The starting design is an antibody Fv directed at a cytosolic fatty-acid binding proteins domain-containing protein from the DPANN group. Residues are numbered sequentially along the target, the heavy chain (HC) and the light chain (LC).

Target sequence: MIYIIDSYAWVEYFLGSKKGEILKKLFLDSQNRFLTVECCLAEIKGWTLKNNQNFDEILKIIRANSTIMKIEEKDWISAAEHRFTQRKTQSDFGLIDAVLLTKQQALQCLIISRDKHFRGLKNVVFMG

Starting design: VH: EVTLKESGPALVKPTQTLTLTCTFSGFGGSPSDISIGWIRQPPGKALEWLANILIFVVKVYNPSLKNRLTISKDTSKNQVVLTMTNMDPVDTATYYCARLVTNFGDVWGQGTMVTVSS VL: DIQMTQSPSSLSASVGDRVTITCLASEDVDDGLAWYQQKPGKAPKLLIYAADKLQSGVPSRFSGSGSGTDYTLTISSLQPEDFATYYCQQVEEYPHTFGGGTKVEIK

Structure prediction before any mutation:
Amino acid sequence: MIYIIDSYAWVEYFLGSKKGEILKKLFLDSQNRFLTVECCLAEIKGWTLKNNQNFDEILKIIRANSTIMKIEEKDWISAAEHRFTQRKTQSDFGLIDAVLLTKQQALQCLIISRDKHFRGLKNVVFMG
Amino acid sequence: EVTLKESGPALVKPTQTLTLTCTFSGFGGSPSDISIGWIRQPPGKALEWLANILIFVVKVYNPSLKNRLTISKDTSKNQVVLTMTNMDPVDTATYYCARLVTNFGDVWGQGTMVTVSS
Amino acid sequence: DIQMTQSPSSLSASVGDRVTITCLASEDVDDGLAWYQQKPGKAPKLLIYAADKLQSGVPSRFSGSGSGTDYTLTISSLQPEDFATYYCQQVEEYPHTFGGGTKVEIK
Repeated sequence: MIYIIDSYAWVEYFLGSKKGEILKKLFLDSQNRFLTVECCLAEIKGWTLKNNQNFDEILKIIRANSTIMKIEEKDWISAAEHRFTQRKTQSDFGLIDAVLLTKQQALQCLIISRDKHFRGLKNVVFMG
Repeated sequence: EVTLKESGPALVKPTQTLTLTCTFSGFGGSPSDISIGWIRQPPGKALEWLANILIFVVKVYNPSLKNRLTISKDTSKNQVVLTMTNMDPVDTATYYCARLVTNFGDVWGQGTMVTVSS
Repeated sequence: DIQMTQSPSSLSASVGDRVTITCLASEDVDDGLAWYQQKPGKAPKLLIYAADKLQSGVPSRFSGSGSGTDYTLTISSLQPEDFATYYCQQVEEYPHTFGGGTKVEIK
């Protein structure tokens, strides 16, 4: 299976929580592949600054367990359509969340997230 | 089987820095993979969480202690070290370390009593 | 911060009694809750983790229940060795706060 890991899922894993255990178990299966969208690195950096953590050490772990995926111009444009659709029922649905949906649908993969915006969406492993 | 033992001074004077060491053994995985929490208990009072050091050297502190705490892991010695600055008589307590599995303390040390007085 | 209100603060019961201890969280802790037993002069011992999971080696007369903000530790048939203080702790959100404790005395 191919999984996109969002910043919230990474944080649960780093904090060793029960919710993060789902991701830890998925890492043990060598048939699984993991992707991290590059804009999530900015969110994780923000978390490390707020919580006085070492981002360089965190980044080593992210690179060891996933592939950093670039976001192309076409992905940003498509994300605007997904965001518009989702805001019909979730008025605060963000652009980064929409980029995750765009990449998930293009790759026909799963998203691992704790973000409430993904609750009940198709092909999401919700940490909840 | 995992065992933990706290060590440090029994008596500390006000304003001094306390250094406590948690030595772990019997851990079947890499020493860098152990997660350790520190908890204290004043005589006759409830337990209070102090700090965690987690599997990836992620460190989290109780904000009520106003940045007095520092936690570190020395995997070559199978040790976790807690320092607490500017000790006060209200910090008199038994200090425990505990091994954490998904943040639950499943193995505890016996505790070490620290008295803060002149 | 999530406040943990534990009740009662103390109780007396006879051997064989069913004992219940409650823990009320100020916010939803989503089953991120543990129950510990502590005997005088000893370290705490984990009884129940993740709200309702029995720790290995703990007698089956201990059980945990509840969800959201309301959690309960039950001892189905109190034994003389259950004479101790019991603490809940939430681990959903930092800081990981403990309840104030419940002292169980055998009458």

All structures are modelled, and every effect on binding is a computational judgement of a predicted interface rather than a measurement.

At the outset, HC Leu54 and LC Tyr94 both rest against target Leu15, whose backbone forms a hydrogen bond with HC Asn103. HC Phe56 lies against target Tyr13 and Ile61, and HC Lys59 makes a backbone hydrogen bond to target Gln53. On the charged part of the site, HC Thr102 meets target Lys18 and Glu21, and LC Ala50 also touches Lys18. LC Asp30 and LC Glu92 form salt bridges with target Lys19, the glutamate reaching target Arg114 as well. Each variant is built on, and compared with, the best design so far, called the parent.

## Lysine in place of LC Asp30

The prediction for lysine in place of LC Asp30 is that binding goes down. The parent's aspartate, in CDR-L1, pairs with target Lys19, whereas the variant cannot be placed on the target with confidence. Reversing the charge probably turns an attraction into a repulsion. The aspartate stays.

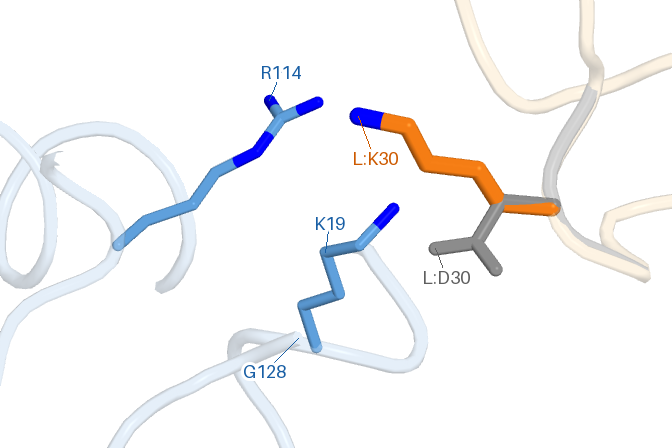
Lysine (orange) in place of LC Asp30 (gray), overlaid on the parent's pose, with target Lys19, Arg114 and Gly128 in blue. Here and below, any dashes link polar atoms that lie close in one sampled model; the text follows the consensus of the predictions, so the two can differ.

## Glutamine in place of HC Ser35

For the variant with glutamine in place of HC Ser35, predicted binding improves. This CDR-H1 serine has no consistent contact with the target, and the longer glutamine only grazes the target's loop residue Gly16. So faint a contact does not by itself explain the gain. The variant becomes the parent.

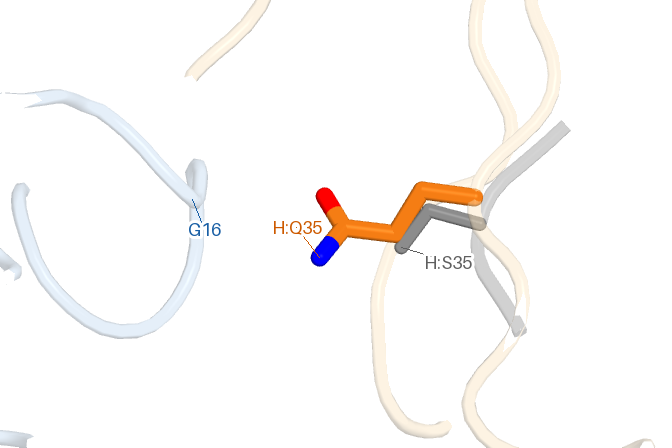
Glutamine in place of HC Ser35, shown with target Gly16.

## Isoleucine in place of HC Asn103

Against the parent, isoleucine in place of HC Asn103 is predicted to lose heavily on binding. The CDR-H3 asparagine hydrogen-bonds to the backbone of target Leu15; with isoleucine, no reliable binding arrangement emerges. A hydrocarbon side chain cannot make that bond, which suggests that it is an important anchor. Asparagine is retained.

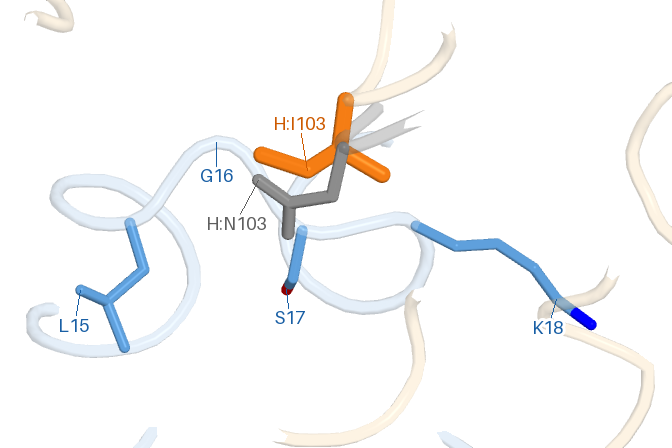
Isoleucine in place of HC Asn103, with target Leu15, Gly16, Ser17 and Lys18.

## Methionine in place of HC Val60

With methionine in place of HC Val60, computed binding improves over the parent. Valine, in CDR-H2, scarcely reaches target Leu15, while methionine settles against both Leu15 and target Asn51. HC Ile55 also gains contact with target Phe14. The longer, flexible side chain plausibly fills space that valine leaves open. This replacement is carried forward alongside HC Gln35.

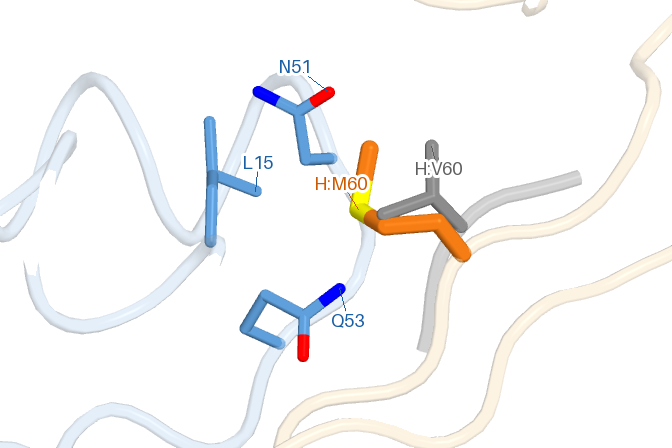
Methionine in place of HC Val60, with target Leu15, Asn51 and Gln53.

## Aspartate in place of LC Gly32

Should aspartate be adopted in place of LC Gly32, the target is expected to be held about equally tightly. The CDR-L1 glycine makes no lasting contact, while aspartate forms salt bridges with target Lys18 and Lys19. The cost of stripping water from these charges may cancel their attraction, so a new salt bridge need not be a net gain. The parent keeps its glycine.

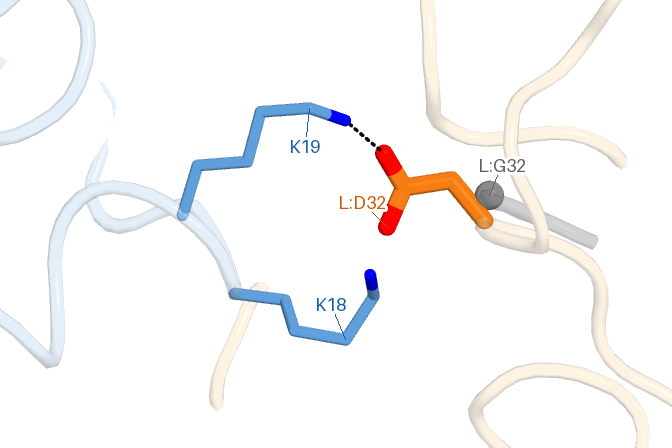
Aspartate in place of LC Gly32, with target Lys18 and Lys19.

## Isoleucine in place of HC Leu54

The computed call for isoleucine in place of HC Leu54 is weaker binding. Both residues lean on target Leu15 from CDR-H2, so the contacts alone do not account for the difference. Isoleucine branches closer to the backbone and may fit the same space less comfortably. Leucine remains.

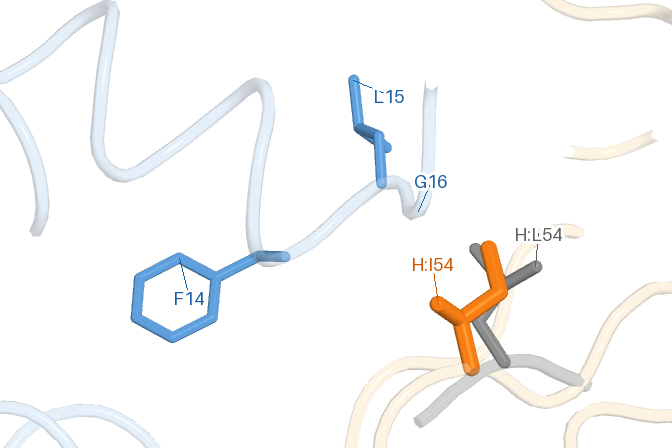
Isoleucine in place of HC Leu54, with target Phe14, Leu15 and Gly16.

## Histidine in place of HC Thr102

For the variant with histidine in place of HC Thr102, modelled binding deteriorates. In the parent, this CDR-H3 threonine sits against target Ser17, Lys18 and Glu21. Histidine keeps these contacts and adds a hydrogen bond to Glu21, leaving the loss without an obvious cause. Its ring may simply be harder to accommodate than the compact threonine, which is kept.

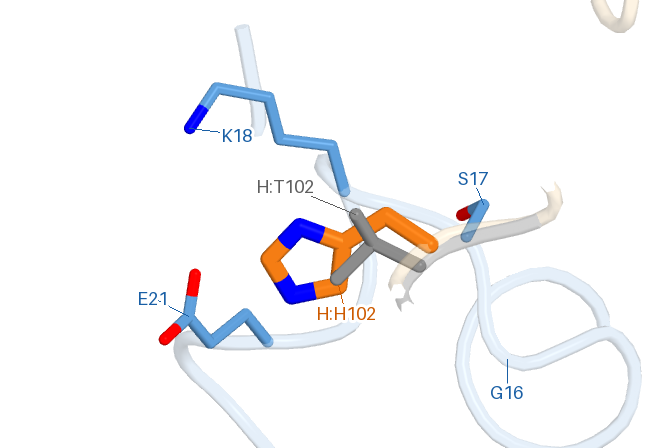
Histidine in place of HC Thr102, with target Gly16, Ser17, Lys18 and Glu21.

## Phenylalanine in place of HC Leu54

Against the parent, phenylalanine in place of HC Leu54 loses on predicted binding. The ring still meets target Leu15, but the neighbouring contacts shift: HC Val58 gains target Ile58, while HC Ile55 loses target Tyr13 and Phe14. The extra bulk appears to disturb how CDR-H2 sits. Together with the isoleucine result, this suggests that leucine's shape matters beyond its hydrophobicity, and the parent is unchanged.

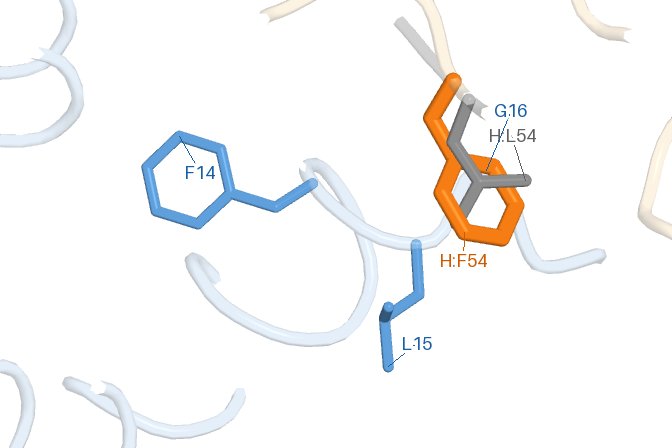
Phenylalanine in place of HC Leu54, with target Phe14, Leu15 and Gly16.

## Proline in place of LC Tyr94

With proline in place of LC Tyr94, computed binding deteriorates sharply relative to the parent. The CDR-L3 tyrosine lies against target Leu15, and without it the antibody's position on the target becomes uncertain. Proline removes the broad aromatic surface and may also distort the loop. The replacement is set aside.

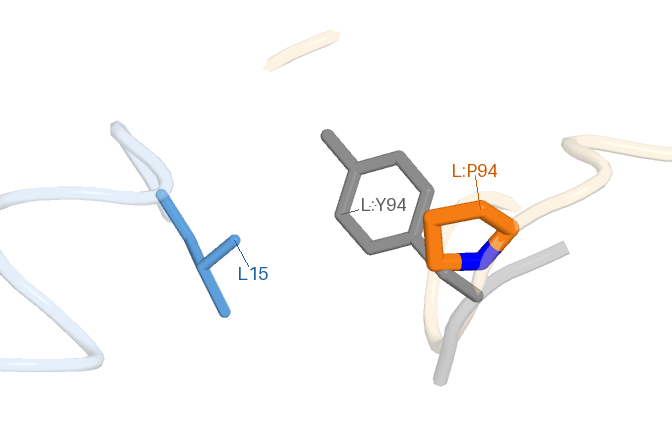
Proline in place of LC Tyr94, shown with target Leu15.

## Tyrosine in place of LC Glu92

Should tyrosine be adopted in place of LC Glu92, the target is predicted to be held more weakly. In the parent, this CDR-L3 glutamate forms a salt bridge with target Lys19, whereas tyrosine finds no stable partner on the target. Loss of the negative charge is the likely cause. Glutamate stays.

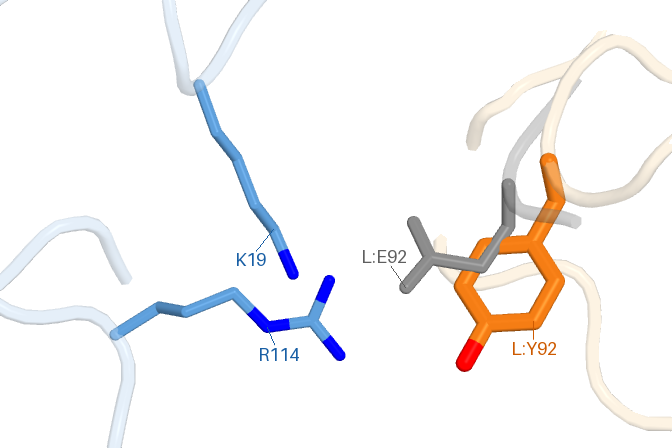
Tyrosine in place of LC Glu92, with target Lys19 and Arg114.

## Asparagine in place of HC Phe56

The prediction for asparagine in place of HC Phe56 is that binding falls. The CDR-H2 phenylalanine nestles against target Tyr13 and Ile61, both in helices. Asparagine maintains no contact there, and HC Ile55 also loses target Phe14. A small polar amide seems a poor match for this hydrophobic patch, and phenylalanine is retained.

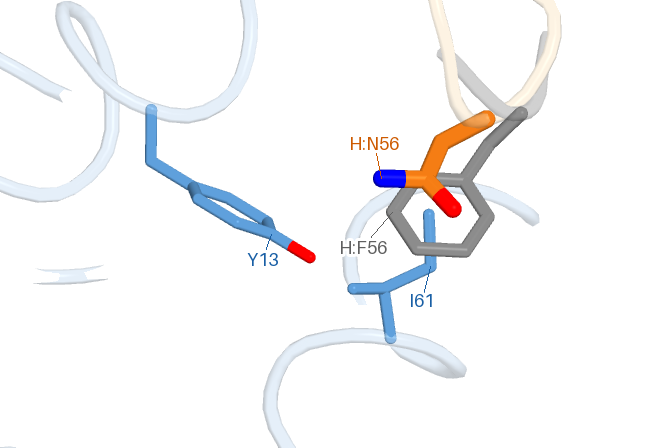
Asparagine in place of HC Phe56, with target Tyr13 and Ile61.

## Isoleucine in place of LC Tyr94

For the variant with isoleucine in place of LC Tyr94, predicted binding is far poorer. The parent's tyrosine covers target Leu15, but the variant, like its proline counterpart, yields no dependable model of the complex. Since isoleucine is hydrophobic and lacks proline's backbone constraint, the shared problem is probably the missing phenolic ring. Tyrosine is kept.

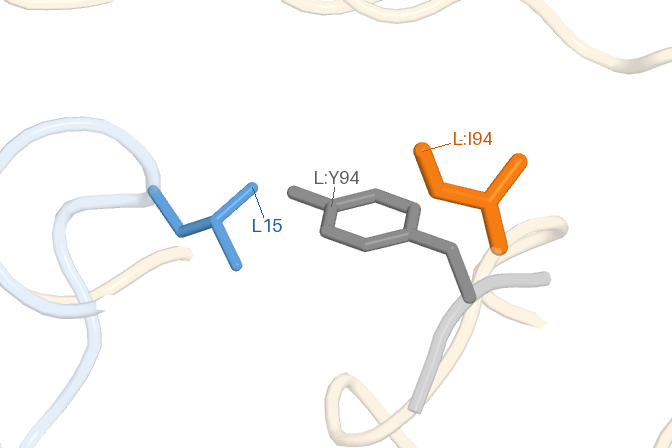
Isoleucine in place of LC Tyr94, shown with target Leu15.

## Glutamine in place of LC Glu92

Against the parent, glutamine in place of LC Glu92 is expected to lose on binding. The salt bridge to target Lys19 dwindles to a glancing touch. Glutamine is nearly the same size as glutamate but neutral, so it points to the role of charge more cleanly than tyrosine does. The parent stands.

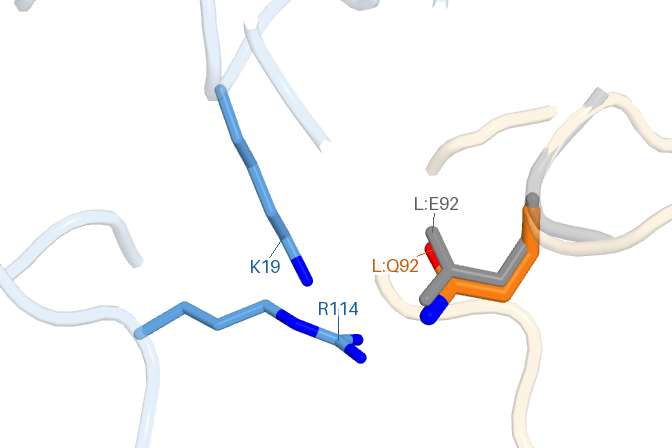
Glutamine in place of LC Glu92, with target Lys19 and Arg114.

## Arginine in place of HC Ile55

With arginine in place of HC Ile55, modelled binding improves over the parent. The CDR-H2 isoleucine rests on target Tyr13 and Phe14. Arginine preserves that packing, hydrogen-bonds to the Tyr13 backbone and forms a salt bridge with target Glu21, while its own backbone hydrogen-bonds to that of Phe14. It also lies against target Lys24, bringing like charges close. Its long aliphatic stem apparently stands in for isoleucine, and the added polar contacts seem to outweigh the repulsion. The replacement is adopted.

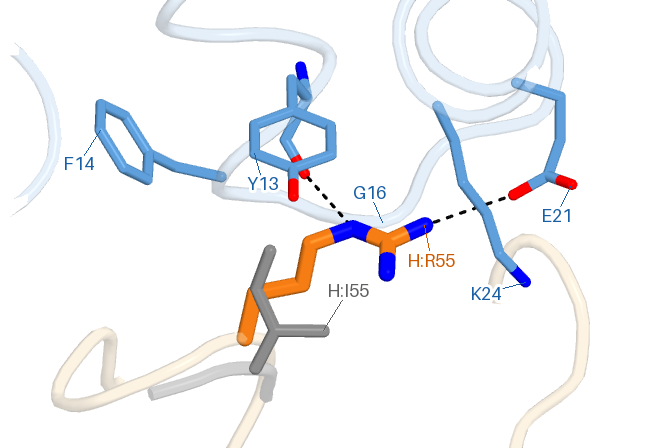
Arginine in place of HC Ile55, with target Tyr13, Phe14, Gly16, Glu21 and Lys24.

## The resulting design and the target's preferences

The best design overall combines HC Gln35, HC Arg55 and HC Met60 with an unchanged LC. Its interface is modelled with confidence, and it is predicted to bind far better than the starting design.

Final design: VH: EVTLKESGPALVKPTQTLTLTCTFSGFGGSPSDIQIGWIRQPPGKALEWLANILRFVVKMYNPSLKNRLTISKDTSKNQVVLTMTNMDPVDTATYYCARLVTNFGDVWGQGTMVTVSS VL: DIQMTQSPSSLSASVGDRVTITCLASEDVDDGLAWYQQKPGKAPKLLIYAADKLQSGVPSRFSGSGSGTDYTLTISSLQPEDFATYYCQQVEEYPHTFGGGTKVEIK

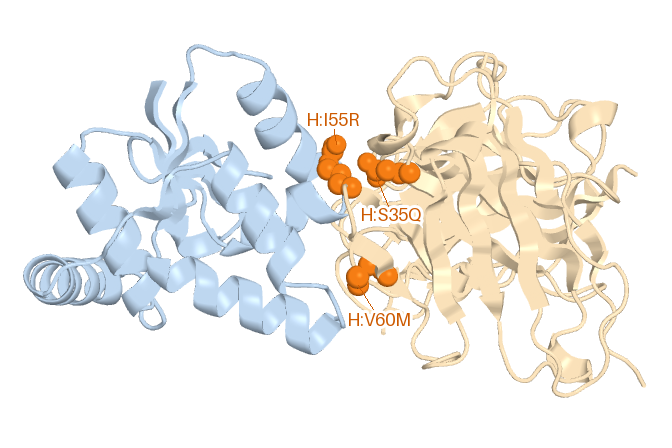
The whole final complex, with the target in pale blue, the binder in pale orange and the side chains that differ from the start as orange spheres.

The predictions favor a closely fitted hydrophobic surface around target Tyr13, Phe14 and Leu15. Leucine at HC 54, methionine at HC 60 and tyrosine at LC 94 gather around Leu15, while phenylalanine at HC 56 covers target Tyr13, Phe14 and Ile61. They also favor hydrogen bonds to the backbone of this stretch, from asparagine at HC 103 and arginine at HC 55, the latter also pairing with target Glu21. Acidic residues at LC 30 and LC 92 suit target Lys19. Compact threonine is preferred to histidine at HC 102, and glutamine to serine at HC 35, though the contacts explain neither preference well.

The largest predicted losses come from replacing HC Asn103 or LC Tyr94. The predictions also disfavor neutralizing or reversing the charges facing target Lys19, changing the branching or bulk of HC Leu54, and exchanging the ring of HC Phe56 for a small polar group. An added salt bridge or hydrogen bond, as at LC 32 or HC 102, is no guarantee of better computed binding.